# A nanobody against a Cryobacterium DUF3499 protein, swap by swap

Our target is a DUF3499 family protein from Cryobacterium: MTFRPCSRVACLEPSVATLTFDYGESLAVLGPLSGRKEPHSFDLCSRHAERTSAPQGWQLMRHRFVADDPDSPR

Our binder starts as this nanobody: QVQLVESGGGLVQAGGSLRLSCAASGFTSDYYIMHWYRQAPGKEREWVAAISSRDGSTHYADSVKGRFTISRDNAKNTVYLQMNSLKPEDTAVYYCNVIRLGRGGELLDYWGQGTQVTVSA

Computed backbone of the complex, before any changes:
Amino acid sequence: MTFRPCSRVACLEPSVATLTFDYGESLAVLGPLSGRKEPHSFDLCSRHAERTSAPQGWQLMRHRFVADDPDSPR
Amino acid sequence: QVQLVESGGGLVQAGGSLRLSCAASGFTSDYYIMHWYRQAPGKEREWVAAISSRDGSTHYADSVKGRFTISRDNAKNTVYLQMNSLKPEDTAVYYCNVIRLGRGGELLDYWGQGTQVTVSA
């Protein structure tokens, strides 16, 4: 597995999540670490993923990281 | 602290071109995404284009694809928007915006004061 460090400056923790952006919908999506490094995204360790937020005027969608959550509304 | 100053706006005839500049100060080695937004009178502010500081990759709103080009000069910490084939519908105040990660992982956003672009028929 290729090591992908957290995108926060000076953070050396491995990433577990990818924060991506849908500019047309003003939507930030926090989901599982993407299979490839994505342009226009932030890769985040668990600590920074927990604390992240969307830009002003945008919505943040936290895609579930919990496996086997059949009650997710989507 | 981050400051963004836009320039390059003006009055231009339809079909013409303008190049906008956004000079950024107060950050150098952070990973950030720079954007252009615009707001026409009586309309909501809309996103126009984005460029990543990591690899220079770009994205465009459908309404400007093929006509506008975002680019940056990393050495000067400056982002440009080359606007070609301008239409009256492109008339708006154009804003520079940056998002980056704060110390705790929160997204921080910064806005310039805007530059007016007017495209006459």

Residues are numbered sequentially along each chain, without an antibody numbering scheme. Every structure and outcome here is computed, and real binding may differ.

Let's look at the site. The target offers a hydrophobic patch of strand residues, L19, F21, F42 and L44. Around it lie Y23 and H48 on helices, and loops carrying S7 to V9, P39 to S41, and T52 to W58. The nanobody's CDR1 reaches V9 and F42, CDR2 meets Y23 and H40, and CDR3 stretches across the patch from R8 to P55.

We compare each variant with the best design so far, which we call the parent sequence.

## The hydrophobic patch and the Y23 edge

We begin with L101F in CDR3, where the leucine rests against the target's S7, R8, F42 and L44. If this swap is introduced, binding is predicted to weaken. No reliable arrangement of the complex emerges, so we can only infer that the rigid ring fits poorly in the leucine's space. We keep leucine.

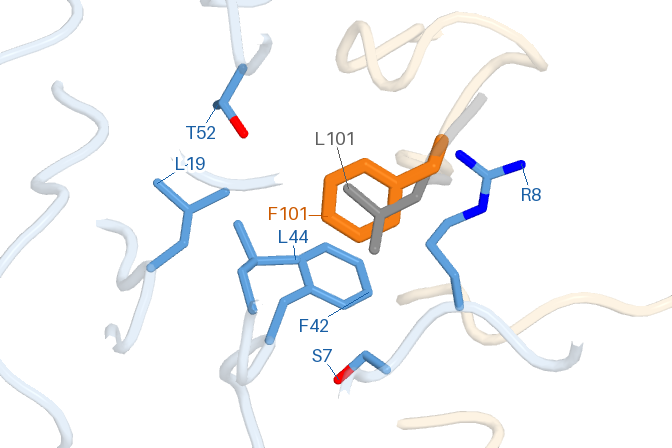
L101F, with the old side chain in gray, the new one in orange, and target residues S7, R8, L19, F42, L44 and T52 in blue. In every panel, a dashed line is a polar contact in that particular model; the text follows the consensus of the predictions, so the two can differ.

Now take A50P in CDR2, where the alanine touches the target's Y23. Predicted binding after this swap is better than that of the parent sequence. Proline holds on to Y23 and also reaches the target's H40, while the binder's I99 gains contact with F42. The compact ring probably fills spare room, and it may steady the backbone. A50P is carried forward.

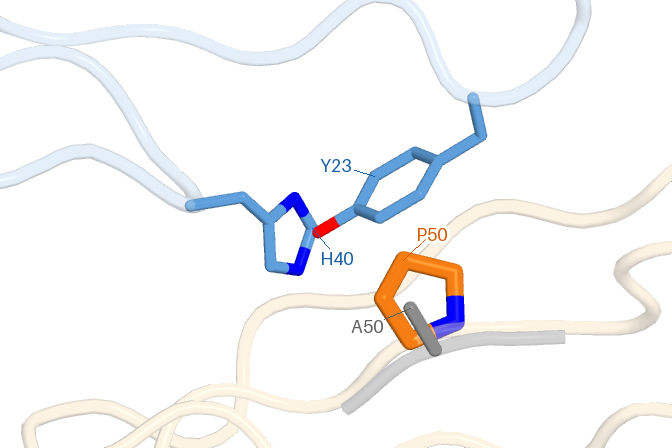
A50P beside the target's Y23 and H40.

## CDR3 and the loops around the patch

Consider L107N. This CDR3 leucine lies against the target's L19, F21, F42, A54 and P55, and its backbone hydrogen-bonds to that of S53. Against the parent sequence, the computed outcome is negative for binding. Asparagine finds no lasting contact, and the nanobody shifts. Its Y37 gains a hydrogen bond to W58 and its I99 meets P55, but its R103 and G105 lose their backbone bonds to the target's H48 and T52. A polar amide seems a poor partner for this greasy surface, and we leave it behind.

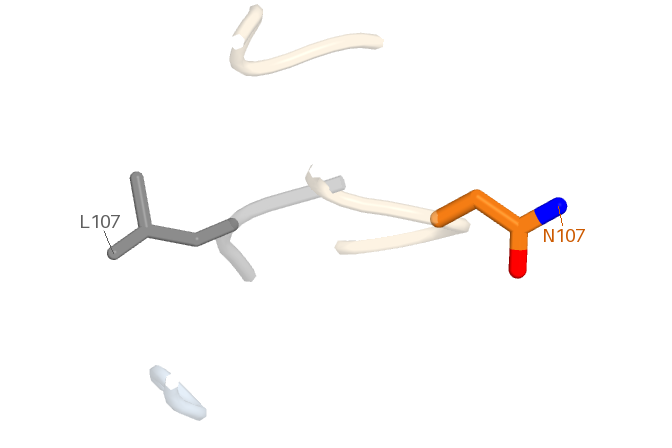
L107N, with the old binder laid onto the new pose and no target residue near enough to draw.

G102S adds a side chain to a CDR3 glycine whose backbone hydrogen-bonds to the target's R8. If we make this swap, binding is expected to weaken. The R8 bond survives and the binder's S57 picks up P39, but the bond from its R103 to H48 disappears. Glycine may allow a loop shape that serine strains, so glycine stays.

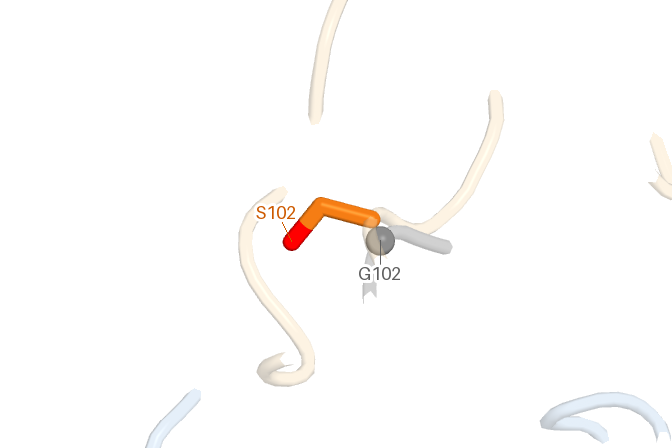
G102S, with no target residue close enough to be shown.

With L107V we return to the leucine covering the target's L19, F21, F42, A54 and P55. Modelled binding after the swap is better than that of the parent sequence. Valine keeps a backbone bond to S53 and nestles against S53, A54 and P55, giving up the strand contacts. Nearby, the binder's D109 gains a hydrogen bond to the backbone of Q56. Notice that a longer reach isn't always favored: a shorter side chain that is still hydrophobic may let CDR3 sit more comfortably along this target loop. L107V joins the parent sequence.

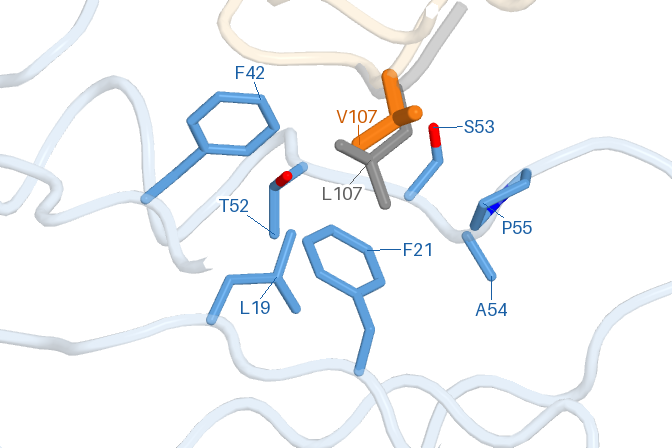
L107V among the target's L19, F21, F42 and T52 to P55.

Next comes Y31D+V107P. The CDR1 tyrosine contacts the target's S7, S41 and F42 and bonds to the S41 backbone, while the valine sits along S53 to P55. The computed result is strongly negative for binding relative to the parent sequence. Aspartate hydrogen-bonds to S7 and still touches F42. Proline touches L19, S53 and P55, but the backbone bond to S53 is gone, plausibly because proline has no amide hydrogen. Despite some new contacts elsewhere, the binder also loses its S57 backbone bond to H40, its L101 contact with L44 and its R103 bond to H48. We can't divide the blame, and neither swap is kept.

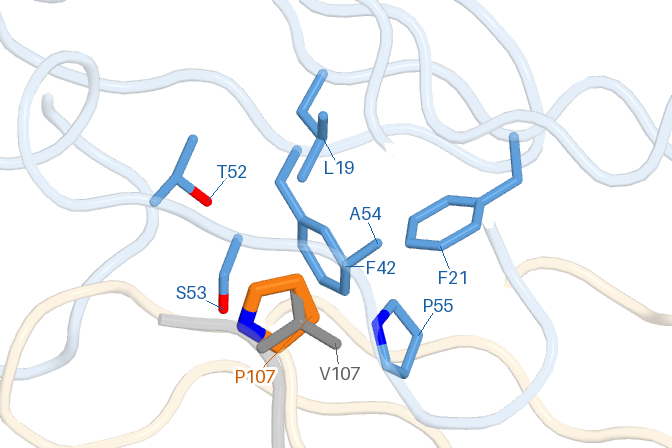
V107P with the target's L19, F21, F42 and T52 to P55.

P50D+G102S+G105D changes the proline against the target's Y23 and H40, along with the CDR3 glycines whose backbones bond to R8 and T52. If all three go in, binding is predicted to weaken greatly. The nanobody can't be placed with confidence. Burying a charge beside Y23 could be costly, as could restricting the loop, though only G102S has been seen alone. The parent sequence stands.

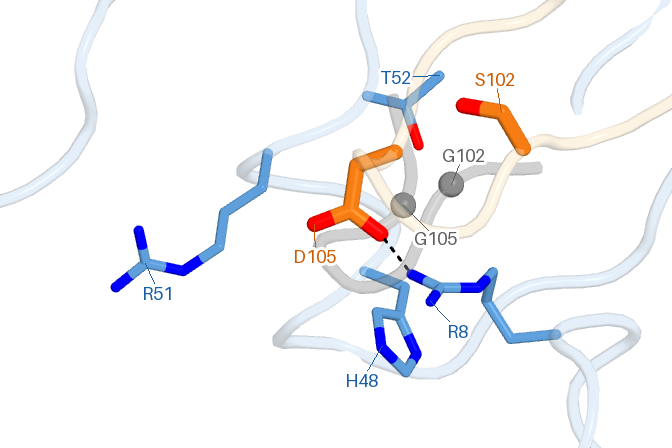
G105D and G102S near the target's R8, H48, R51 and T52.

E106S alters a CDR3 glutamate that only grazes the target's R51, T52 and S53. Expected binding afterward is worse than that of the parent sequence. Serine grazes the same residues. Elsewhere, the binder's H59 gains Y23, its V107 trades A54 for F42, its I33 loses F42, and its R103 again loses the H48 bond. Glutamate may support the loop's shape or offer a loose attraction to R51, and we retain it.

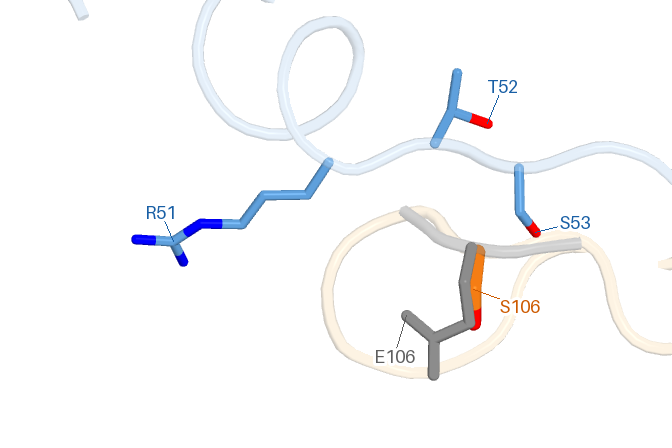
E106S alongside the target's R51, T52 and S53.

## The surface around R8, F42 and L44

What about L101I, at the leucine touching the target's S7, R8, F42 and L44? Set against the parent sequence, the computed outcome is flat for binding. Isoleucine keeps R8, F42 and L44 but lets go of S7, and the binder's D109 loses its bond to Q56. An aliphatic side chain of the same size apparently does much the same job. The parent sequence is unchanged.

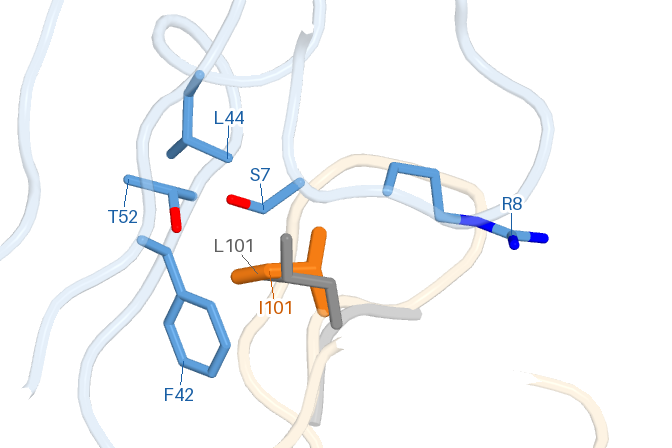
L101I with the target's S7, R8, F42, L44 and T52.

L101Y replaces that same leucine, set against S7, R8, F42 and L44, with tyrosine. If it is introduced, modelled binding weakens sharply. There is no dependable pose to inspect, but both aromatic swaps here have fared poorly while isoleucine is tolerated. That suggests a space too tight for a ring. We set this variant aside.

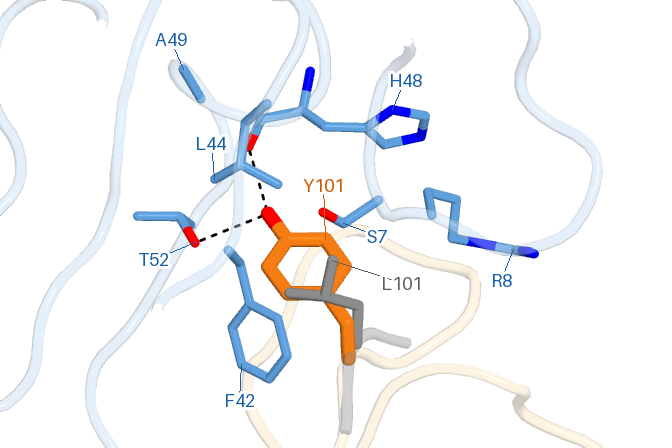
L101Y amid the target's S7, R8, F42, L44, H48, A49 and T52.

Now we combine Y32S+R100F+L101I. In CDR1, Y32 has no consistent contact with the target. In CDR3, R100 just brushes F42, and L101 sits as before. Predicted binding after these swaps is better than that of the parent sequence.

S32 and F100 only skim the target's F42, while I101 contacts R8, F42 and L44 and adds a backbone bond to R8. The binder's S52 gains hydrogen bonds to H40, its T28 replaces D30 against V9, and its Y31 lets go of S41. The loops may be settling differently as a group. Since L101I alone was neutral, we can't credit it by itself, and the other two are not separated. All three go forward.

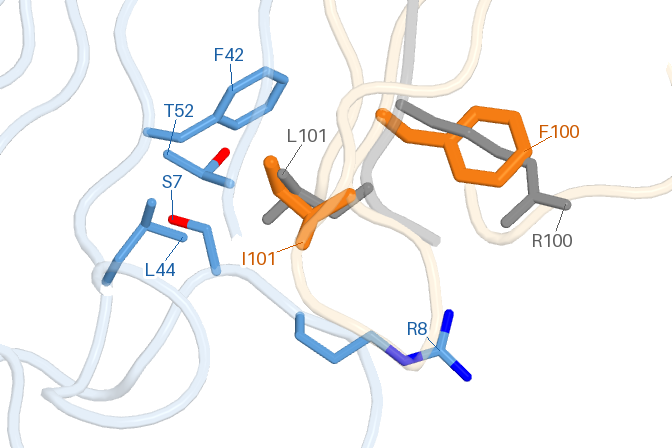
L101I and R100F near the target's S7, R8, F42, L44 and T52.

## The rim at P55 and Q56

D109F changes a CDR3 aspartate that now rests on the target's P55. Compared with the parent sequence, the computed effect on binding is strongly negative. With no trustworthy pose, the contacts can't tell us why. Perhaps the bulky ring crowds this rim while offering nothing to its polar backbone. We don't keep it.

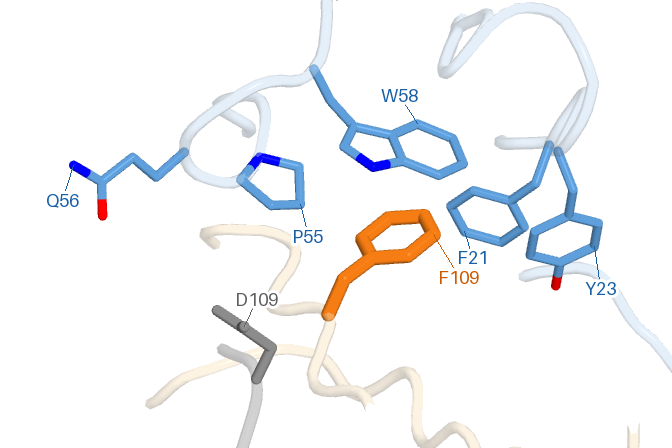
D109F with the target's F21, Y23, P55, Q56 and W58.

T58R+D109Q takes the same aspartate on P55, together with a CDR2 threonine in glancing contact with the target's H40. If both swaps are made, binding is predicted to improve. R58 still hardly meets H40. Q109 stays on P55 and hydrogen-bonds to the Q56 backbone, while the binder's V107 gains F21 and exchanges its packing on S53 for a bond between backbones. A neutral amide, able to donate and accept hydrogen bonds, plausibly suits this rim, although neither swap is tested alone. Both enter the parent sequence.

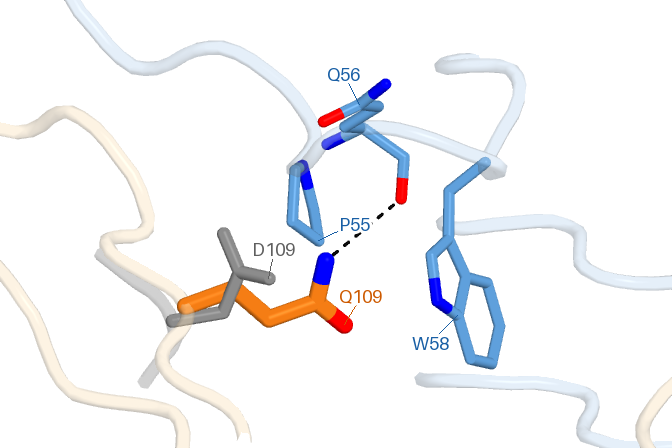
D109Q beside the target's P55, Q56 and W58.

## The fringe near K37, H40 and F42

R54E reverses a charge in CDR2. This arginine began near the target's K37, bonded to S7, but by now has no persistent contact. Computed binding after the swap is on par with that of the parent sequence. Glutamate does form a salt bridge with K37, but the cost of shedding water may cancel that attraction. Arginine stays.

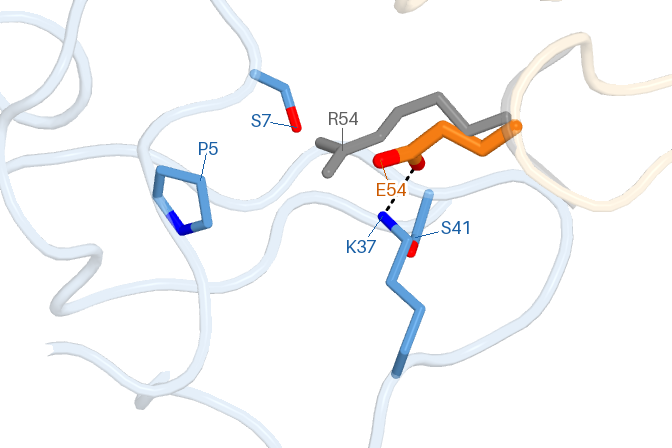
R54E near the target's P5, S7, K37 and S41.

F100I replaces the CDR3 phenylalanine that lightly touches the target's F42. Against the parent sequence, the modelled outcome is negative for binding. Isoleucine touches F42 just as lightly, so the contacts don't explain the difference. The ring may help support the loop itself, and we keep it.

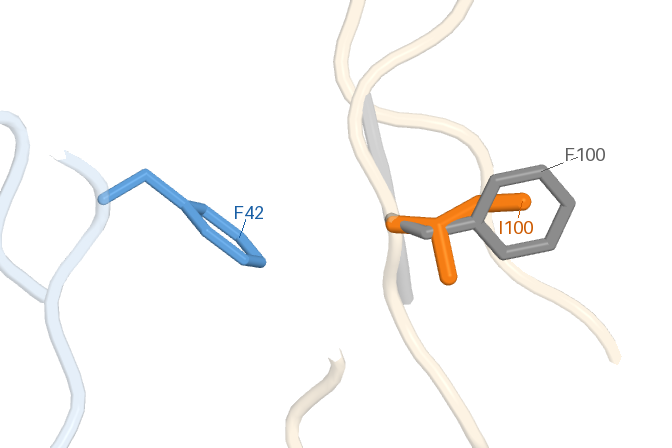
F100I next to the target's F42.

R58V changes the CDR2 arginine at the margin of the target's H40. If valine goes in, binding is expected to stay about the same. It makes equally little contact with H40, which suggests that the arginine's charge and length matter little here. The parent sequence is retained.

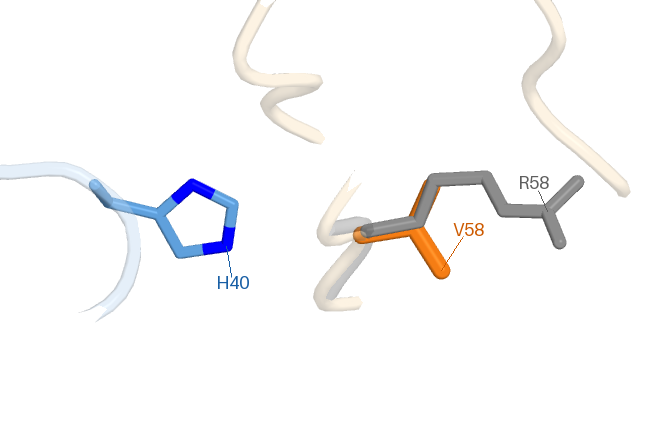
R58V next to the target's H40.

## The whole interface

The best design carries Y32S+A50P+T58R+R100F+L101I+L107V+D109Q. Its interface is modelled with confidence, and its predicted binding is far better than that of the starting nanobody.

Here is its sequence: QVQLVESGGGLVQAGGSLRLSCAASGFTSDYSIMHWYRQAPGKEREWVAPISSRDGSRHYADSVKGRFTISRDNAKNTVYLQMNSLKPEDTAVYYCNVIFIGRGGEVLQYWGQGTQVTVSA

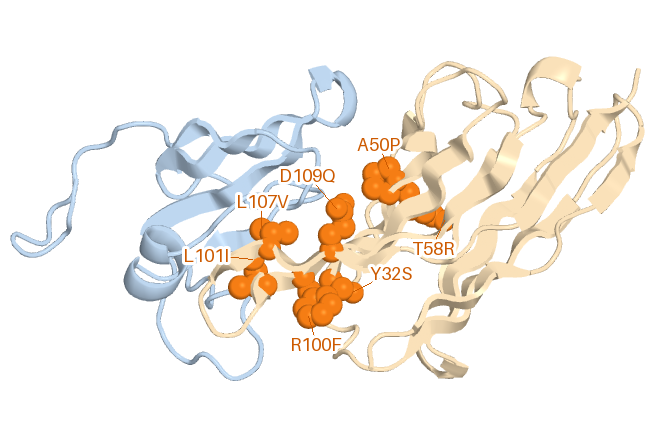
The final complex, with the target in pale blue, the binder in pale orange, and side chains that differ from the start as orange spheres.

So what does this target want? The predictions favor aliphatic side chains over its hydrophobic patch: the binder's I33 and I99 on F21 and F42, leucine or isoleucine at 101 against R8, F42 and L44, and valine at 107 between F21 and P55. The binder's H35, W47 and P50 gather around the target's Y23, while T28 and Y31 cover V9. Several of these positions were never varied, so their role rests on contacts alone.

Around that core, the favored design hydrogen-bonds through its CDR3 backbone to the target's R8, H48, T52 and S53, and through S52 and Q109 to the target's H40 and Q56. The predictions support keeping the binder's G102, E106 and F100 and, less certainly, G105 and Y31. They argue against aromatic rings at 101 or 109 and asparagine at 107. Proline at 107 and aspartate at 50 are also suspect, though seen only in combinations, and a salt bridge to the target's K37 brings no predicted gain.